Editing a minibinder against a DUF3293 domain-containing protein

The starting design was an 81-residue minibinder that laid its first and third helices against a largely helical surface of a DUF3293 domain-containing protein from Actinomycetes. All structures and binding outcomes described here were computed, and none was measured in an experiment.

Target sequence: MAHEHSDFQWTASSTLAQCTQGDYPWQHYLQTAVEFEGDRQAGTVWPVDCGEIGCEQPPLGPLHIITTVQPDSNPTSAENLARMAVLDHELQTAGIASITAIGVSFDGTHREESRAVFGLDDGQARALGLRFGQVAIFGWRGPRWSLLACATDRQEHRRWRWESLTTQ

Starting binder: SKFLDLDEELSEEEIEEFAEDLIPVFERYVRRNGYDADLFAKLFEERLRERVKSKKKPLTYREVIKIWVETFEEVEELRRQ

Backbone model:
């Protein structure tokens, strides 16, 4: 990809694959909750350790959580905002439903805008994440919350709990 | 694949449709950060129009995105002044 109009790029798949080989950033992703806004869907999904009792039925249909913020980049840079707009456009053009979702570290110190995307299987979602430079994405289906690497076959599964927010 | 090829050339109708999808992302950002959304939309549309008129070949998705990023950076710079 060359020259003046090639400045806008995604993280290379080889770099994404390398990011799945150790504990960083993988362990941080496992310690990420996801907030959903809106009157009927407001709440937070919390992954829980394998030995904990989790829920069986999500309040939202099967979905994946995908962002466009590149690894180790500023979430609100002009380029990362443009990347999110490209994702929104592609989803809209393909007729794929999505809503805003916010990834939040367990300690509450980091927040990152994402999209909850409906109607994809894991392979489709991983391919979309790979295209948008993501090390990994989340999947949420039934009793399972999943962390799925995009450029490798690494994945981990957790139970989950839902913390509903009351509307006032 | 049905996903965008960033180097695909756009018709004028496709440019308008893509541009209309790009503006709301800025508007959401603006509501959180105090930016002038009307100025952004005006500048972005003006620059798109100028580039469409001046270029011998149709714009690509990548080029429309570059104009969006440049416009965003200018509006952010004006806000800081």
């Amino acid at each position: 990809m060359a020259h003046e109009h090639s400045d806008f790029q995604w993280t290379a798949s080889s770099t994404l694959a390398q990011c799945t080989q150790g504990d960083y950033p993988w362990q941080h992703y496992l310690q990420t909750a996801v907030e959903f806004e809106g009157d009927r869907q407001a709440g937070t999904v919390w992954p829980v350790d394998c030995g904990e009792i989790g829920c069986e039925q999500p309040p939202l249909g099967p979905l994946h959580i995908i962002t466009t913020v590149q690894p180790d980049s500023n979430p609100t840079s002009a380029e990362n905002l443009a990347r999110m707009a490209v994702l929104d456009h592609e989803l809209q053009t393909a007729g794929i439903a999505s809503i805003t979702a916010i990834g939040v570290s367990f300690d509450g110190t980091h927040r990152e805008e994402s999209r909850a995307v409906f109607g994809l299987d894991d392979g489709q979602a991983r391919a979309l994440g790979l295209r948008f430079g993501q090390v990994a994405i989340f999947g949420w289906r039934g009793p399972r919350w999943s962390l799925l690497a995009c450029a490798t076959d690494r994945q981990e599964h957790r139970r989950w709990r839902w913390e509903s927010l009351t509307t006032q | 694949s049905k996903f965008l090829d960033l180097d695909e050339e756009l018709s004028e109708e496709e440019i308008e449709e893509f541009a209309e999808d790009l503006i709301p992302v800025f508007e959401r950002y603006v509501r959180r950060n105090g930016y002038d959304a009307d100025l952004f939309a005006k500048l972005f549309e003006e620059r798109l129009r100028e580039r469409v008129k001046s270029k011998k070949k149709p714009l690509t998705y990548r080029e429309v995105i570059k104009i969006w990023v440049e416009t965003f950076e200018e509006v952010e710079e004006l806000r800081r002044q």

On the binder's first helix, F18 and D21 met target H89, L22 and V25 covered target A85, and R28 and R32 formed salt bridges with target D88 and E113. On its third helix, I65, W68, V69 and F72 lay over a patch made of target F8, A78, L81, A82 and V86. The binder's N-terminal loop reached target E90 and R131. Each step edited the best design so far, called the reference.

In the first step, R62N seemed to diminish predicted affinity. The arginine, on the third helix, had hydrogen-bonded to the backbone of target F8. Asparagine instead rested against F8 and bonded to target W10, while binder L22 and W68 each lost some packing. The shorter side chain may have been unable to hold the original arrangement.

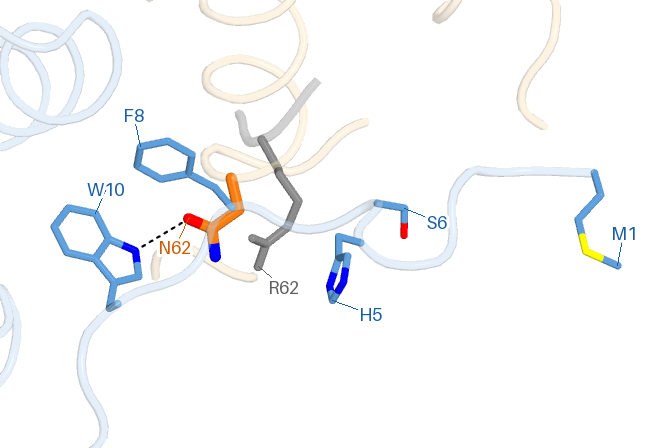
R62N near target M1, H5, S6, F8 and W10, with the old side chain gray, the new one orange and target residues blue. These views use one predicted model apiece and draw its polar contacts as dashes; some don't hold up in repeat predictions, and the text doesn't count them.

F3Y, L4N and I65V together were flagged for a large predicted loss of affinity. Binder F3 and L4 had packed around target E90, and I65 against target F8 and V86. The variant could not be placed reliably. Each edit made a nonpolar contact residue smaller or more polar, but their effects could not be separated.

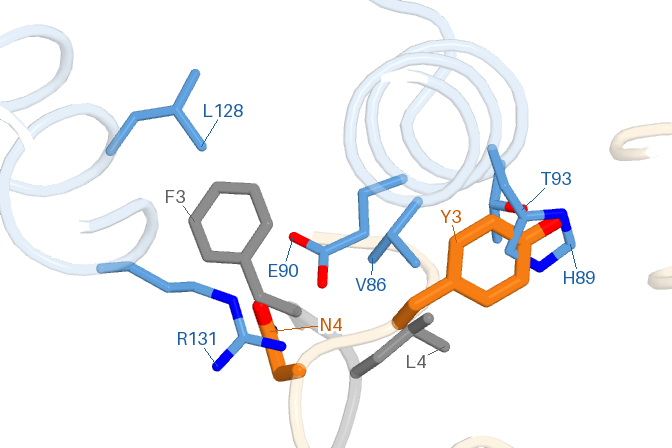
F3Y and L4N, overlaid on the reference pose near target H89, E90, L128 and R131.

F18R was likely a setback for modelled binding. The phenylalanine had lain against target H89, whereas arginine found no lasting partner. A flexible, charged chain was probably a poor substitute for a flat ring beside the histidine.

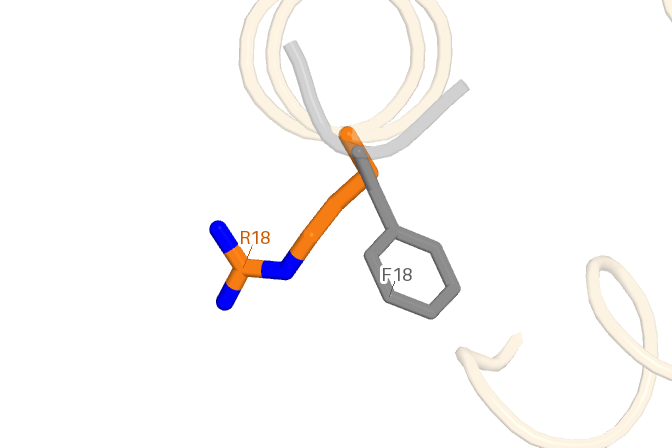
F18R, with the earlier binder overlaid on the new pose.

With L4S, L6H, R28Q and E63D in place, the binder was predicted to fall far short of the reference. No dependable pose emerged. The step removed loop leucines that had met target H89, E90 and F8, along with the charge paired with target D88, and any of these losses could have mattered. Binder E63 had made no steady contact.

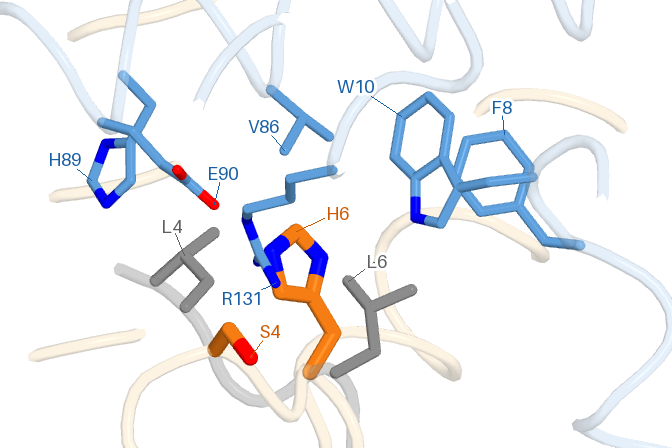
L4S and L6H, overlaid on the reference pose near target F8, W10, H89 and E90.

L4Q, L6M and V25S disfavored binding in the prediction. Methionine kept the contact with target F8 and serine the one with target A85, but glutamine only grazed target W10, E90 and R131. The lost packing and backbone hydrogen bonds of binder L4 were a plausible, though unisolated, cause.

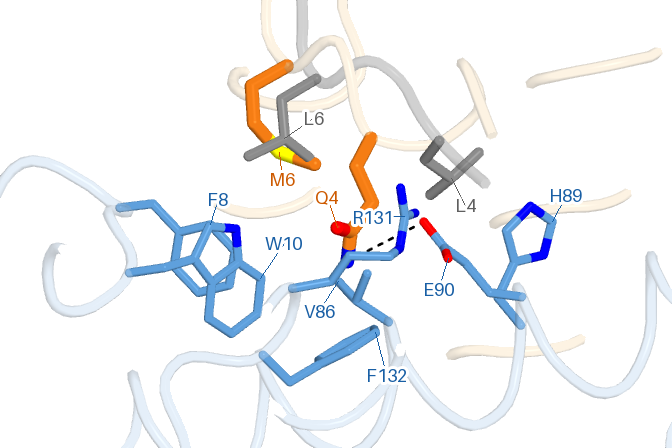
L4Q and L6M beside target F8, W10, E90 and R131.

For D7A, the computed verdict was far worse. This loop aspartate had no steady target partner, yet the variant lacked a credible pose. The contacts did not explain the result.

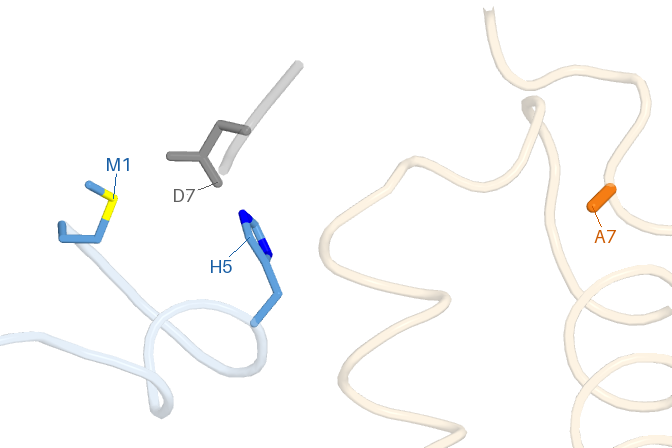
D7A, overlaid on the reference pose near target M1 and H5.

R62H seemed to diminish predicted affinity sharply, and left the binder's placement uncertain. Histidine, like asparagine, is shorter than arginine and usually uncharged, which suggested that reach or charge mattered beside the backbone of target F8.

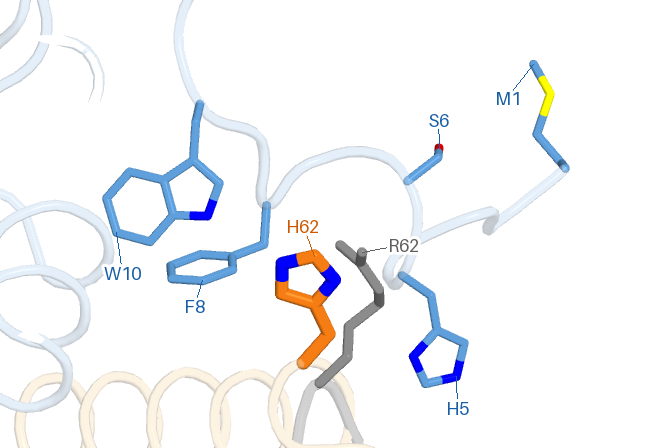
R62H near target H5, S6, F8 and W10.

F18Y, D21S, Y61S and E63L were flagged for a predicted gain in affinity, and the variant became the reference. Tyrosine preserved the ring against target H89, and serine kept a hydrogen bond to it. Neither S61 nor L63, on the binder's third helix, held a target contact. The loop also shifted: binder F3 gave up its packing, S1 bonded to target E90, and L4 settled against target R131. This step alone could not assign the credit.

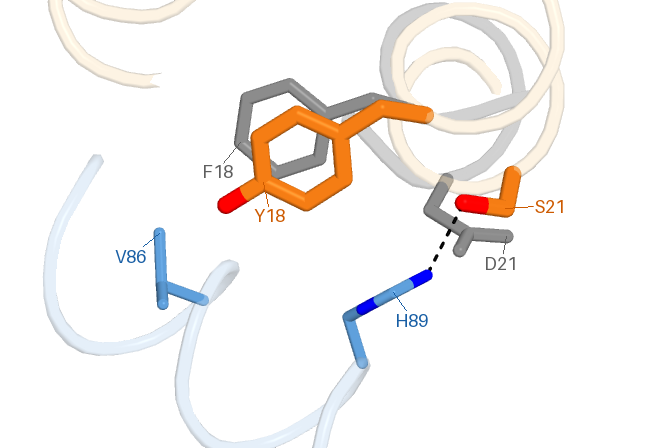
D21S and F18Y near target V86 and H89, with the earlier binder overlaid on the new pose.

L4M, R32E, V69A and E77S were likely a major setback for computed binding. No reliable pose remained. R32E put a negative charge where the binder had paired with target E113, and V69A shrank the side chain over target A78 and E79, so both were reasonable suspects. Binder L4 had also been packed against the target, while E77 had not.

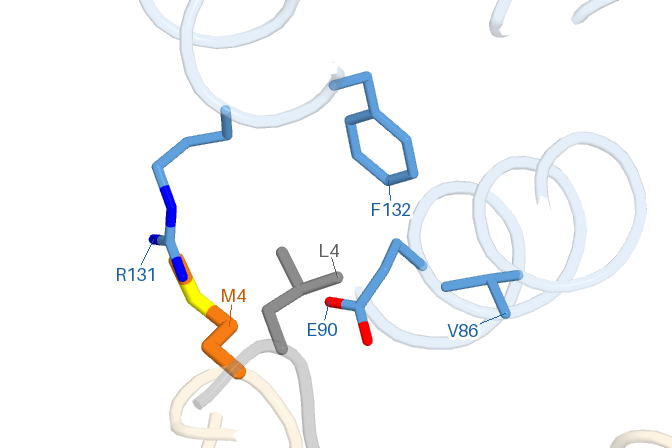
L4M, overlaid on the reference pose near target V86, E90, R131 and F132.

With F3H, R28Q, K66A and E73L in place, the modelled binder appeared to underperform the reference badly and could not be positioned with confidence. The first three positions had only brushed the target, and E73L removed a like charge near target E79, so the old contacts offered little explanation.

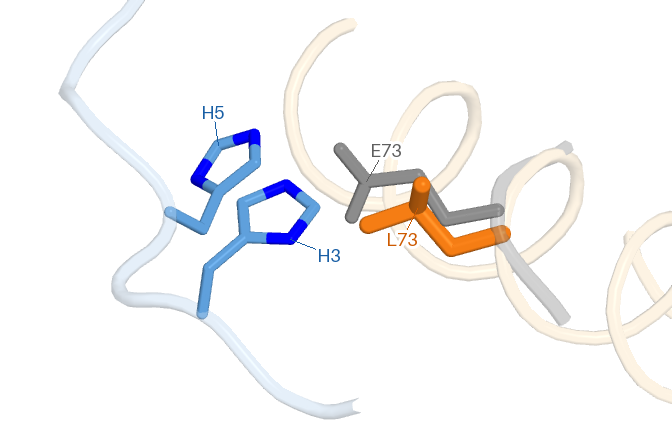
E73L, overlaid on the reference pose near target H3 and H5.

Y18R strongly disfavored predicted binding. Packing on target H89 vanished, binder S1 lost its bonds to target E90, and binder F3 returned to its original contacts. Arginine had now fared worse than both phenylalanine and tyrosine, supporting the idea that this position benefited from a ring.

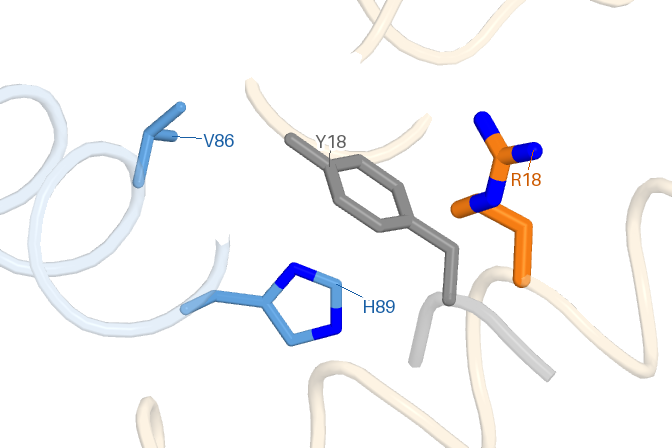
Y18R beside target V86 and H89.

For S11T, V69I and F72Y, the computed verdict was better, and all three were carried forward. Valine had touched target A78 and E79, while isoleucine, one carbon larger, also reached target H5, F8 and A82. Tyrosine kept the packing on target A78 and L81, and the loop threonine had no steady partner. Fuller packing at binder position 69 was a likely explanation, although that edit was not tried alone.

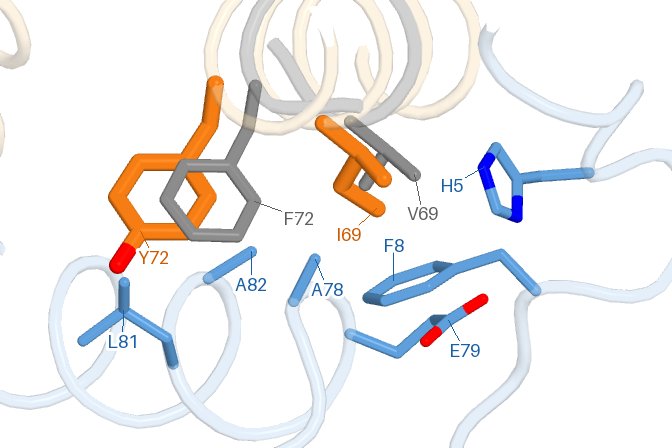
V69I and F72Y among target H5, F8, A78, E79, L81 and A82.

S61Y seemed to reduce predicted affinity, so serine stayed. Neither side chain held the target, but restoring tyrosine brought back the old packing of binder F3 and broke the bonds from binder S1 to target E90. Position 61 probably acted indirectly, through the seating of the loop.

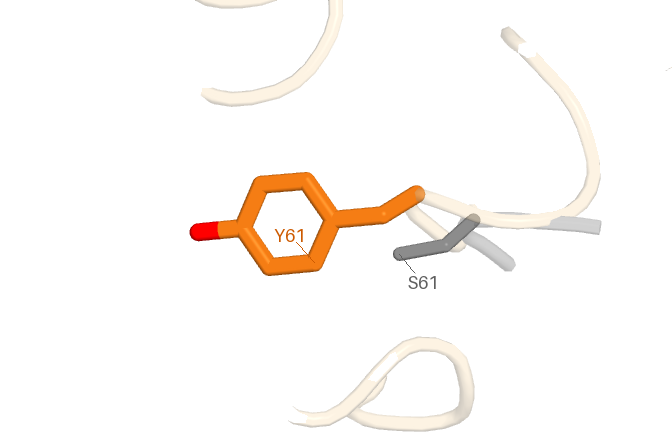
S61Y on the binder.

S1G, L4H, V25L and E70Q were flagged for a large predicted drop in affinity. Glycine lost the bonds to target E90, and histidine exchanged packing on target E90, R131 and F132 for a backbone hydrogen bond to R131. Binder position 25 shifted from target A85 to D88 and H89, while position 70 stayed peripheral. A looser loop may have contributed, and new contacts from binder K66 did not make up the loss.

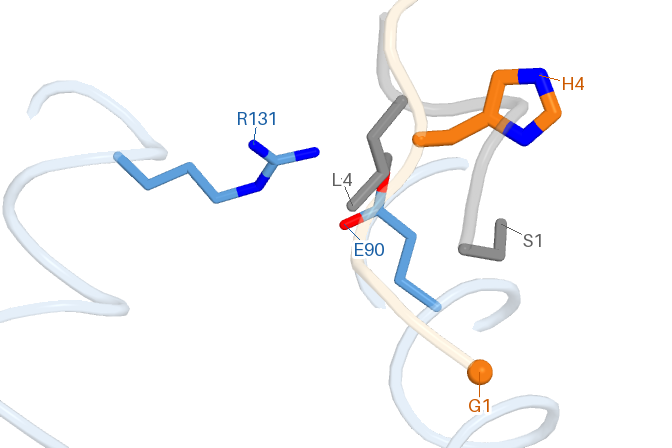
L4H and S1G near target E90 and R131, with the earlier binder overlaid on the new pose.

S21K, R32H and K66Q were likely a severe setback for modelled binding, and gave no trustworthy pose. Binder S21 had hydrogen-bonded to target H89, while binder R32 and K66 had formed salt bridges with target E113 and E4. Disturbing these polar pairings together may have been too costly.

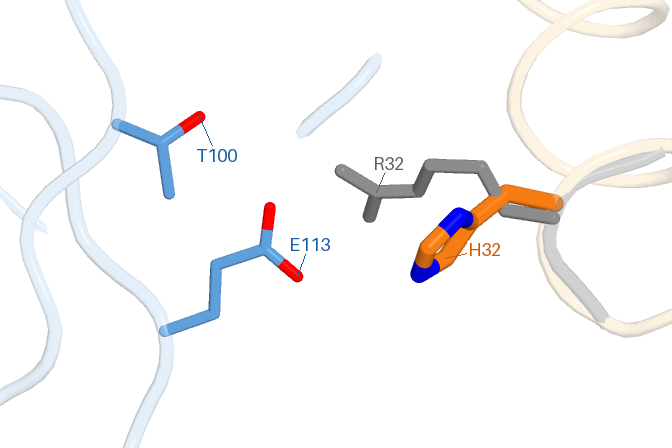
R32H, overlaid on the reference pose near target T100 and E113.

With D5E, V25A, R32M and E70M in place, the binder was predicted to trail the reference by a wide margin. The salt bridges from binder D5 to target R131 and from binder R32 to target E113 disappeared, the former even though glutamate kept the charge. Alanine only skimmed target A85 and D88, and binder position 70 lost its faint contacts. Lost charge pairing and thinner packing could both have contributed.

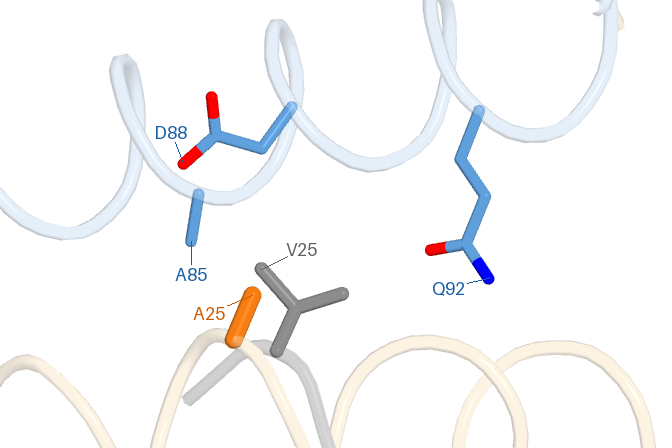
V25A beside target A85, D88 and Q92.

P24R favored predicted binding and was kept. Proline had made no steady contact, and arginine only brushed target Q92, which hardly accounted for the gain. Because proline lacks the backbone NH used in helical hydrogen bonds, replacing it may have steadied the binder's first helix.

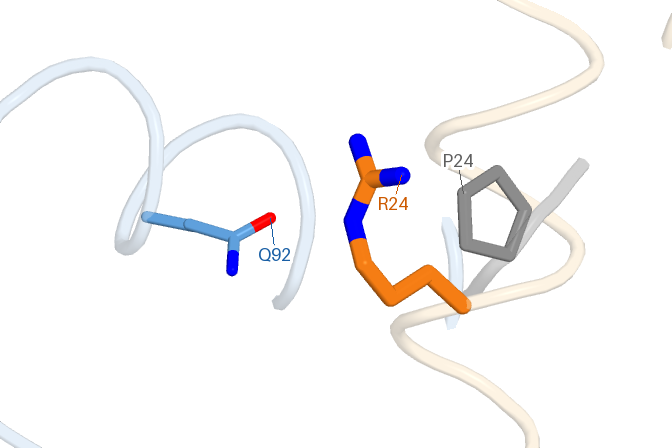
P24R beside target Q92.

This last variant was the best overall, carrying S11T, F18Y, D21S, P24R, Y61S, E63L, V69I and F72Y. It was predicted to be far better than the start, with a confidently modelled interface.

Final binder: SKFLDLDEELTEEEIEEYAESLIRVFERYVRRNGYDADLFAKLFEERLRERVKSKKKPLTSRLVIKIWIETYEEVEELRRQ

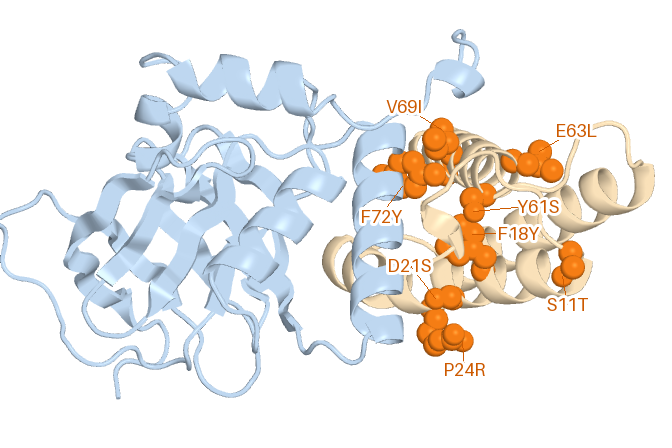
The final complex, with the target pale blue, the binder pale orange and side chains that differ from the start as orange spheres.

The predictions favored a binder that covered the target's helical face with substantial nonpolar and aromatic side chains. On the third helix, that meant I65, W68, I69 and Y72 over target F8, A78, L81, A82 and V86. On the first, it meant L22 and V25 over target A85, with a ring at position 18 and a small hydrogen-bonding residue at 21 beside target H89. Around this core, they favored binder R32 paired with target E113, binder R62 reaching the backbone of target F8, and binder S1 and L4 holding the loop against target E90 and R131. Several of these preferences rested only on contacts or combined edits.

Single edits argued against arginine at binder position 18, asparagine or histidine at 62, alanine at 7, tyrosine at 61 and proline at 24, even though the last three positions had little or no contact with the target. Combined edits suggested, less firmly, that replacing binder L4 or V25, or removing the positive charge of binder R28 or R32, was also best avoided.